Improving a minibinder against a flavodoxin family protein

The target is a flavodoxin family protein from Eubacteriales.

Target sequence: MTGDYRIIDAYRCNISTCFDCRYCWKNNGCAIGDEMQEIYKYIQECDNILLTSPLYFSELTGKRLEIGSRLQTYFCARLFRKEEPITKSKKGAVILVGGGDGYIDTAYSTACTLLHHMNCYNIHDAVYSHNTNERSAVDDKKVLLGLHSILDFFTNNE

Starting binder sequence: NDDDDDDDDDDKKSLILYALILLLIAMLASKGKNTEFLIFPDSKYEITEEDIEEAREEAEEGGEGDFEDLFRRFANQ

Predicted starting complex, target first:
């Protein structure tokens, strides 16, 4: 199935961290010619963004943050060039997975910050799968209800 | 007991994310959408075209309650 979704798996991307070259202070886009260039196209075109991550130290993964650093071009477009790089407003959602009842507010806030930079301000409440070592049938039902809620949120134009 | 985030269960976290993404795709197939989704997972388990096709086929063959069975199967590999 093509055209309805694109999967950008942070674990498998070949994408460099932003190194503050400041090209995007004066020019549209990013000067780094890697896989992020295609991702910018998908970000421009999509209606919905789902960000999922395991939690390490109550935060998103390092690789997620490395990729997230490349959204600096959008911040610079707005701040230094007074331009809106993304014309389409988006709905967003976040799914986090952790080993226990760990604190998720920091990771969720970081995820929302990344979504905001992609012009995504209509964001579903966090969905959190916990107790990975002792996951119960009740825990599974709860996360699946959250997943259904996210899909309804993304697909319901009412 | 107050910080399970440093547990050695990286495989379990990744497997749960893998299962949720596959199930999301199966649910999308059942909804007939006119919108574009961009999905940013971070999973040690590769999400392949074969996995996606299997999940879609099983979702189409099963009833609505089969999503719980699909999730448990993929998440407990």
């Amino acid at each position: 199935m093509t055209g309805d979704y694109r999967i950008i798996d942070a674990y498998r991307c070949n994408i460099s961290t932003c190194f503050d070259c400041r090209y995007c202070w004066k020019n549209n886009g990013c000067a780094i010619g890697d896989e992020m260039q295609e991702i910018y196209k998908y970000i421009q075109e999509c209606d919905n963004i789902l960000l999922t991550s395991p939690l390490y130290f109550s935060e998103l993964t390092g690789k997620r943050l490395e990729i997230g650093s490349r959204l600096q071009t959008y911040f610079c477009a707005r701040l230094f060039r007074k331009e809106e790089p993304i014309t389409k407003s988006k709905k967003g959602a976040v799914i986090l997975v952790g080993g226990g009842d760990g604190y998720i507010d920091t990771a969720y806030s970081t995820a929302c910050t990344l979504l905001h930079h992609m012009n995504c301000y209509n964001i579903h409440d966090a969905v959190y799968s916990h107790n990975t070592n002792e996951r119960s049938a009740v825990d599974d039902k709860k996360v699946l209800l959250g997943l259904h809620s996210i899909l309804d949120f993304f697909t319901n134009n009412e | 007991n107050d910080d399970d985030d440093d547990d050695d269960d990286d495989d379990k976290k990744s497997l749960i994310l893998y299962a949720l993404i596959l199930l999301l795709i199966a649910m999308l197939a059942s909804k007939g959408k006119n919108t574009e989704f961009l999905i940013f997972p971070d999973s040690k388990y590769e999400i392949t075209e074969e996995d996606i096709e299997e999940a879609r086929e099983e979702a189409e063959e099963g009833g609505e309650g089969d999503f719980e069975d699909l999730f448990r199967r993929f998440a407990n590999q």

All structures and binding effects described here are computed, not measured.

In round 1, variant D7S/L28I/R72M is predicted to lower affinity, so the starting binder remains the working design. The binder's Leu28, in helix 1, rests against target Leu151, which isoleucine only grazes. That looser fit may explain the result, since binder positions 7 and 72 make little or no contact in either form.

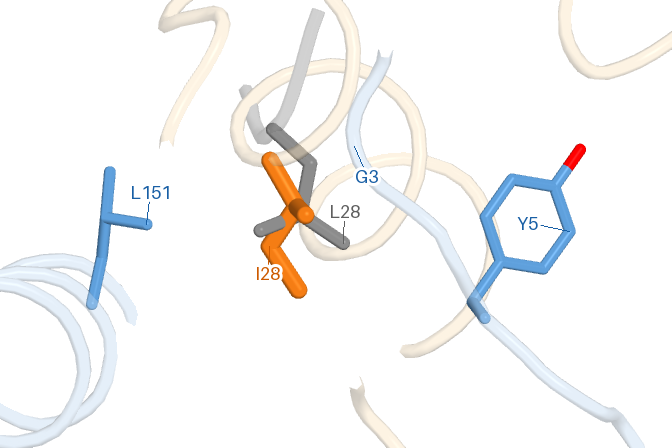
L28I near target Gly3, Tyr5 and Leu151, with the old side chain gray, the new one orange and target residues blue. Only one of the repeated predictions is pictured each time, with dashes for its possible hydrogen bonds; the discussion ignores those that don't recur across predictions.

The predicted outcome of E46H/F67Y in round 2 is a less stable complex. Loop position 46 still meets target Arg12, and position 67 in helix 3 still meets target His148. However, binder Ser43 loses its backbone hydrogen bonds to target Asp9 and Arg12. Removing a negative charge beside the arginine may unsettle this loop.

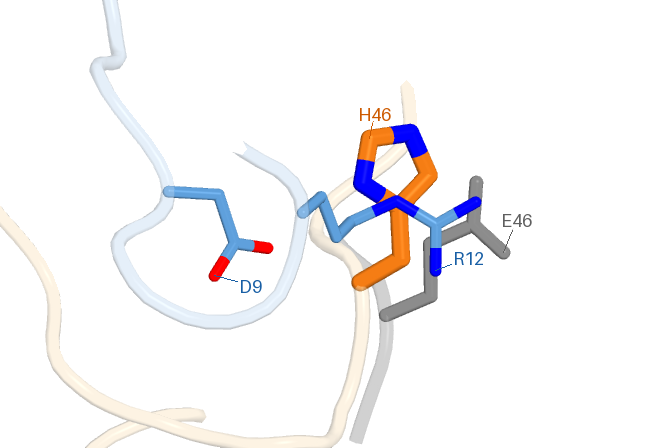
E46H beside target Asp9 and Arg12.

In round 3, D5W/L24I is expected to reduce binding. Binder position 5 makes no lasting contact either way. Leu24 in helix 1 nestles among target Leu50, Leu147 and Leu151, whereas isoleucine trades the latter two for Ile150. Branching nearer the backbone seems to suit this hydrophobic patch less well.

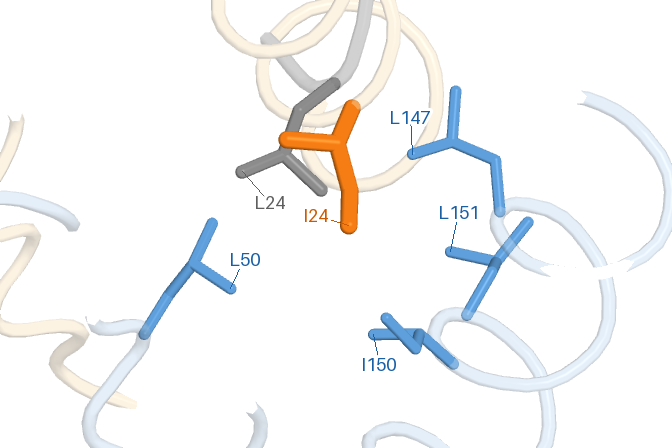
L24I among target Leu50, Leu147, Ile150 and Leu151.

Variant K33Y/F71I, in round 4, is modelled as affinity-lowering. Loop residue 33 leaves target Thr155 for Gly3 and Asp4. In helix 3, Phe71 lies against target Asp140, Val143 and Leu144, but isoleucine only brushes Leu144. Losing the ring's broad surface is a plausible cause.

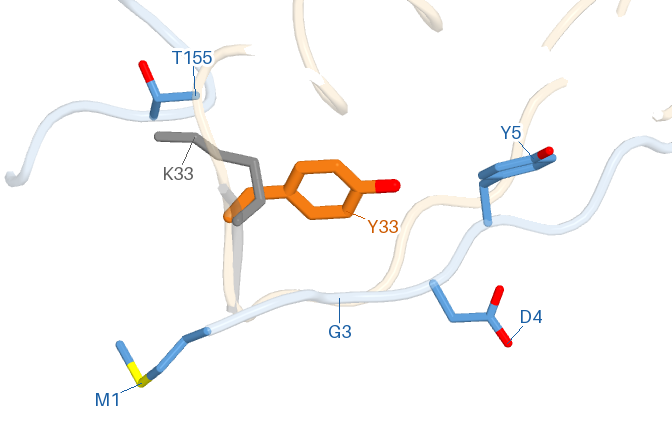
K33Y with target Gly3, Asp4 and Thr155.

The computed outcome of L24S/F71T in round 5 is a greatly destabilized complex. No reliable bound arrangement emerges, so the new contacts are unknown. Both mutations put small polar groups in place of large hydrophobic ones, probably weakening the grip on the target helix bearing Leu144 and Leu147.

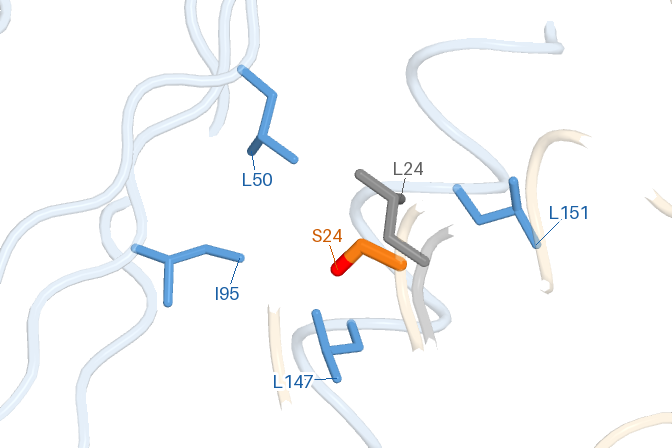
L24S with target Leu50, Ile95, Leu147 and Leu151.

In round 6, L23N/F71Y sharply reduces predicted binding. Asn23 in helix 1 gives up leucine's light touch on target Leu144 and Leu147, while binder Tyr71 loses target Val143. Binder Leu24 and Met27 also part from target Leu147. Added polarity may disturb this hydrophobic seam, though either mutation could be responsible.

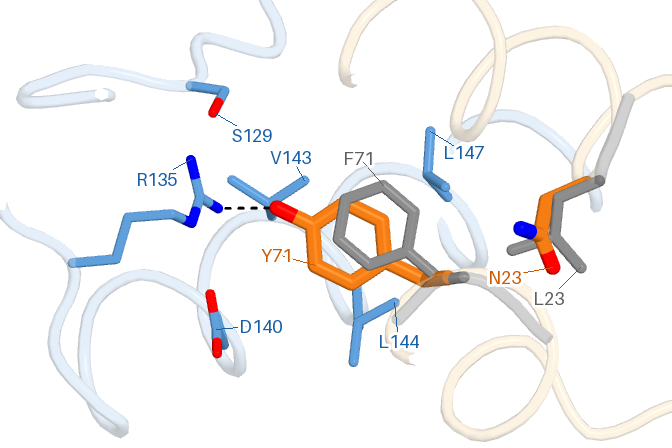
F71Y and L23N near target Asp140, Val143, Leu144 and Leu147.

Round 7's variant, L17M/L28Y/E46G, is predicted to have much lower affinity. In the working design, Leu17 of helix 1 fits against target Ser53, Pro54 and Val97, while the other two positions meet target Leu151 and Arg12. The variant cannot be placed confidently on the target, so contacts cannot identify the cause.

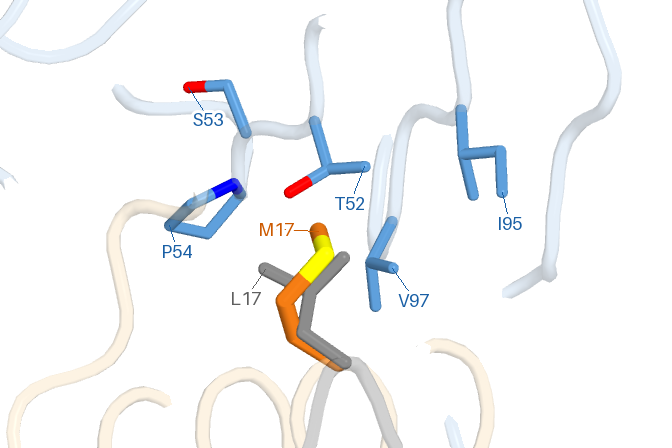
L17M with target Ser53, Pro54 and Val97.

For D9K/T35R in round 8, the modelled outcome is strong destabilization. Binder Lys9 settles against target Asn133. The binder's loop residue Thr35 touches target Asp47 and hydrogen-bonds to Asn48; arginine instead bonds to target Asn157 and approaches Lys91. The binder shifts, perhaps because an anchor is lost and like charges repel.

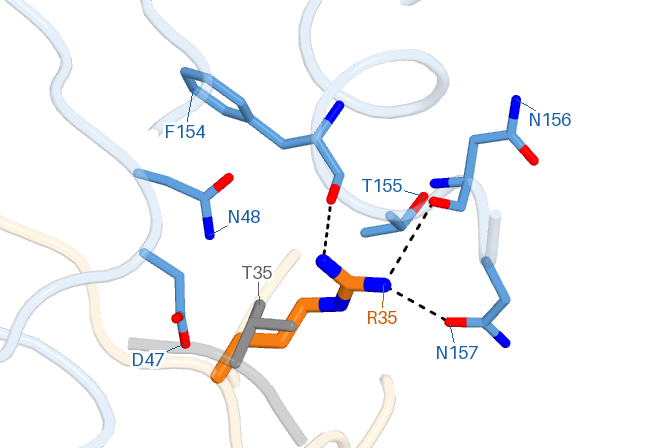
T35R near target Asp47, Asn48 and Asn157.

In round 9, L38V/R72M is computed to weaken binding. Leu38 belongs to the binder strand that pairs with two target strands. Valine keeps the backbone bonds to target Asn48 and Leu50 but no longer reaches Arg6 or Ile43, suggesting it is too short. Binder position 72 remains marginal.

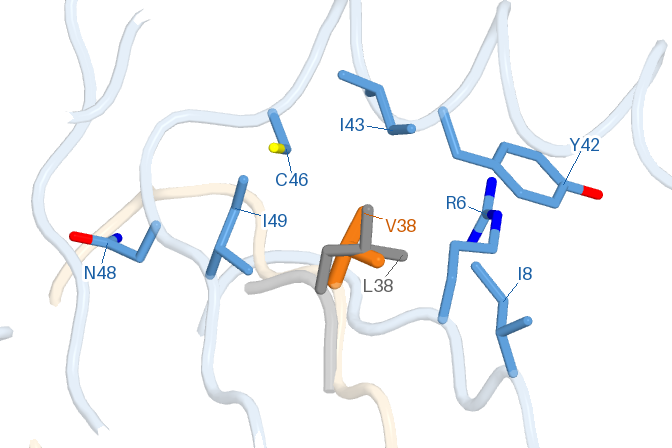
L38V among target Arg6, Ile8, Tyr42 and Ile43.

Variant K33Q/L38M, in round 10, is expected to lower affinity. Binder Gln33 still touches target Thr155, and Met38 retains leucine's partners except target Arg6. The contacts explain little here, although flexible methionine may fill the site less snugly.

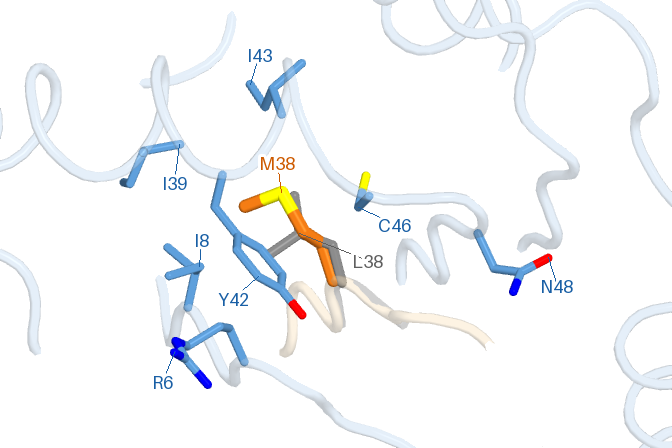
L38M among target Arg6, Ile8, Tyr42 and Ile43.

The predicted outcome of D5Y/K12Y/L28F in round 11 is a far less stable complex. Binder position 5 remains free. In helix 1, Tyr12 hydrogen-bonds to target Arg135 instead of Asn133, and Phe28 adds target Asp4 and Thr155. Binder Glu68 loses target Lys141, but these changes do not readily explain so large a setback.

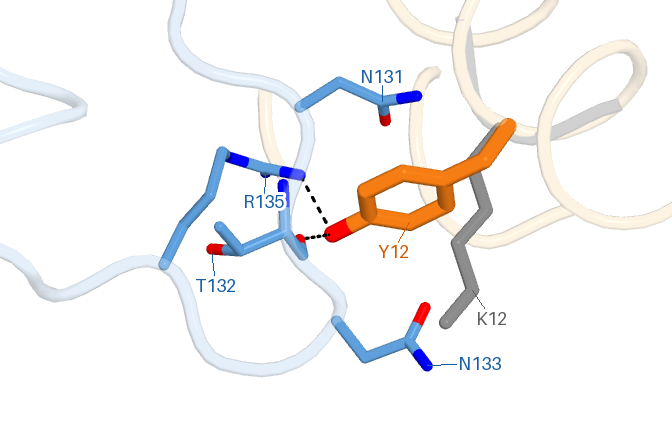
K12Y beside target Thr132, Asn133 and Arg135.

In round 12, D9E/L24V/F40Y reduces modelled binding. Binder position 9 stays peripheral, and Val24 loses target Leu151. On the binder strand, Phe40 occupies a pocket of target Ile8, Ile39, Ile49, Leu51 and Met118. Tyrosine lies against target Arg64 instead and loses the backbone pairing, suggesting that the pocket cannot accommodate its hydroxyl.

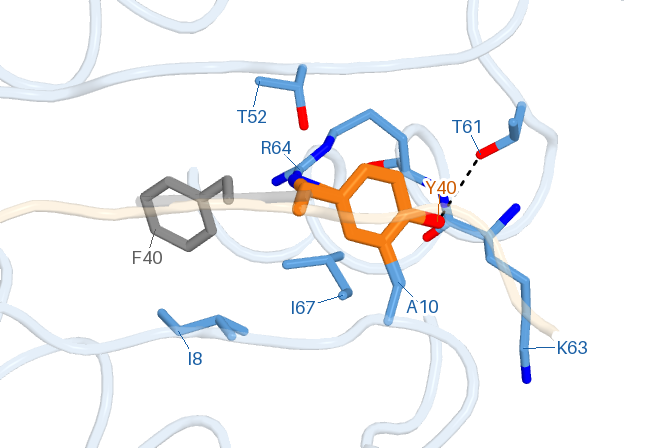
F40Y with target Ile8, Thr52 and Arg64.

Variant P41A/Y45V, in round 13, is predicted to enhance affinity and becomes the working design. Pro41, ending the binder strand, has no amide hydrogen to donate. Alanine supplies one and gains a backbone hydrogen bond with target Ile8, despite making less side-chain contact. Better strand pairing is the likely benefit, since loop position 45 only skims target Asp9 and Arg12 either way, but neither mutation is tested alone.

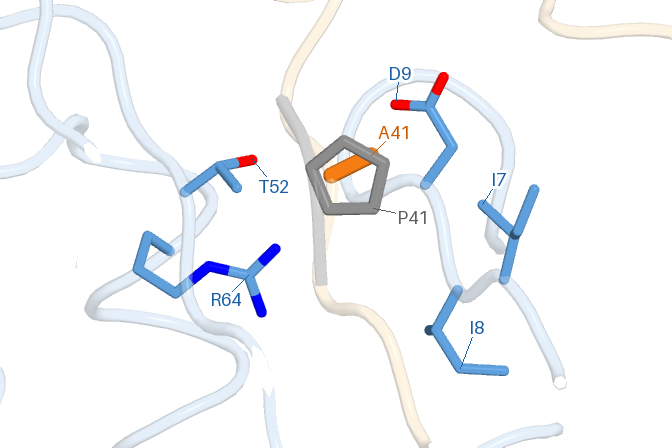
P41A beside target Ile7, Ile8, Asp9 and Arg64.

In round 14, K12R/I25L/E36K leaves the computed stability about unchanged and is not kept. Lys36 on the binder strand turns a repulsion with target Glu45 into a salt bridge. Meanwhile, binder Arg12 sits near the like-charged target Arg135, and Leu25 in helix 1 loses target Ile7. The gains and losses may cancel.

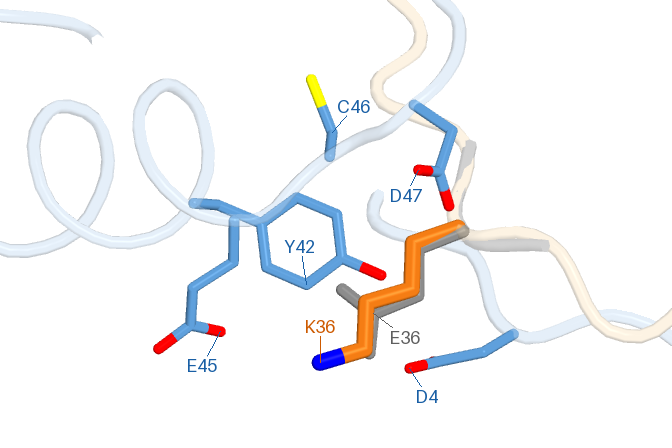
E36K near target Asp4, Glu45 and Cys46.

In round 15, L20I/L28V/F40V is expected to reduce binding greatly. Ile20 in helix 1 adds target Ile95 and Leu147, but Val28 scarcely reaches target Leu151. Binder Val40 keeps its backbone bonds while losing target Ile8, Ile39, Ile49 and Met118. An underfilled pocket probably contributes to the decline.

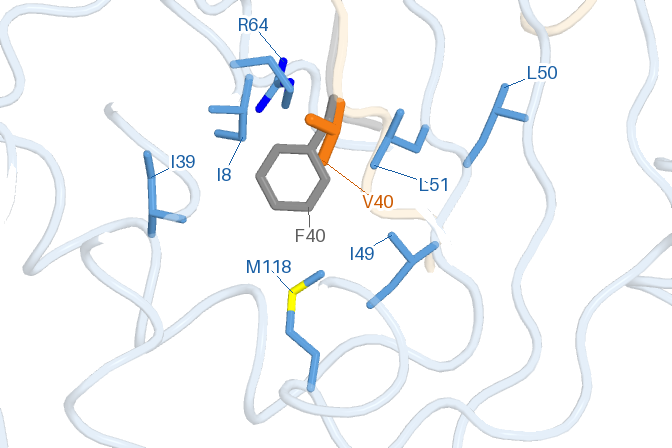
F40V with target Ile8, Ile39, Ile49, Leu51 and Met118.

Round 16's variant, I39V/F71L, is modelled as strongly affinity-lowering. Strand residue Val39 preserves isoleucine's contacts, including target Ile7 and Leu50. Binder Leu71 retains only a glancing contact with target Leu144, and binder Leu24 and Met27 lose target Leu147. The same happens in round 4, hinting that Phe71 also helps seat helix 1.

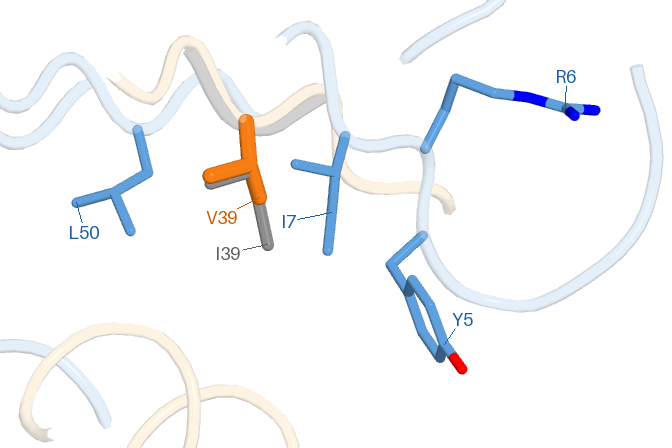
I39V beside target Arg6, Ile7 and Leu50.

The expected outcome of A41L/R72L in round 17 is a destabilized complex. Binder Leu41 keeps alanine's backbone bonds and reaches target Ile7, which binder Ile47 now loses. In the working design, Arg72 of helix 3 forms a salt bridge with target Asp140, and leucine removes it. Either crowding or the lost charge pair could be at fault.

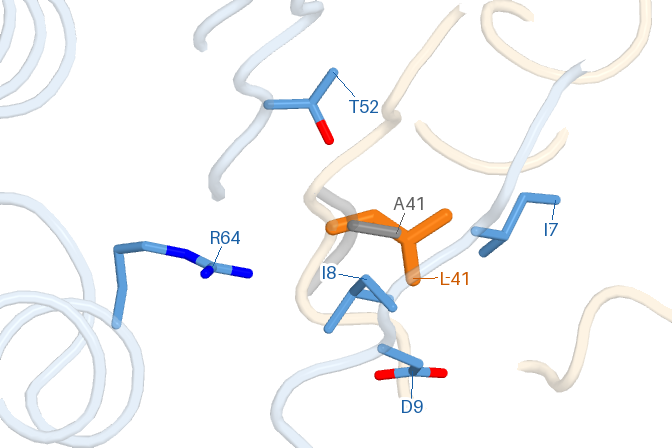
A41L beside target Ile7, Ile8 and Asp9.

In round 18, K31R/S43I/E49D boosts predicted binding and is carried forward. Arg31 in helix 1 keeps lysine's contacts with target Leu151 and Thr155, and adds a salt bridge to Asp152 and a hydrogen bond to Thr155. Loop residue Ile43 preserves the backbone bonds to target Asp9 and Arg12, while Asp49 in helix 2 has no lasting contact. Arginine's ability to serve several polar partners plausibly helps, though its share is not isolated.

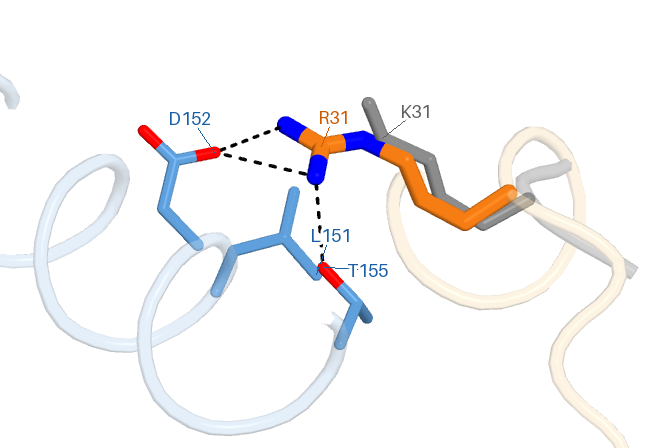
K31R with target Leu151, Asp152 and Thr155.

The best design overall carries K31R, P41A, S43I, Y45V and E49D, and its modelled interface is confident.

Final binder sequence: NDDDDDDDDDDKKSLILYALILLLIAMLASRGKNTEFLIFADIKVEITDEDIEEAREEAEEGGEGDFEDLFRRFANQ

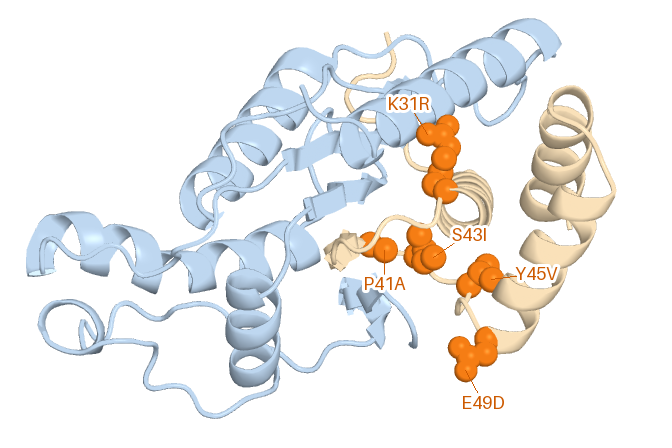
The final complex, with the target pale blue, the binder pale orange and side chains that differ from the start as orange spheres.

Against this target, the predictions favor a binder strand, residues 36 to 41, hydrogen-bonded between the target strands containing Ile8 and Leu50. It does best with Leu38 and Phe40 filling hydrophobic sites, and with a small residue at 41 that can donate a backbone hydrogen bond. On the binder helices, they favor leucine at 24 and 28 and phenylalanine at 71, covering the target helix from Asp140 to Leu151. At the edges, binder Arg31 and Arg72 pair with target Asp152 and Asp140, and binder Thr35 bonds to target Asn48.

Because the mutations come in groups, each preference is an inference. With that caution, the predictions argue against shrinking or reshaping the hydrophobic anchors, adding a hydroxyl to binder Phe40 or Phe71, and placing a positive charge at binder position 35.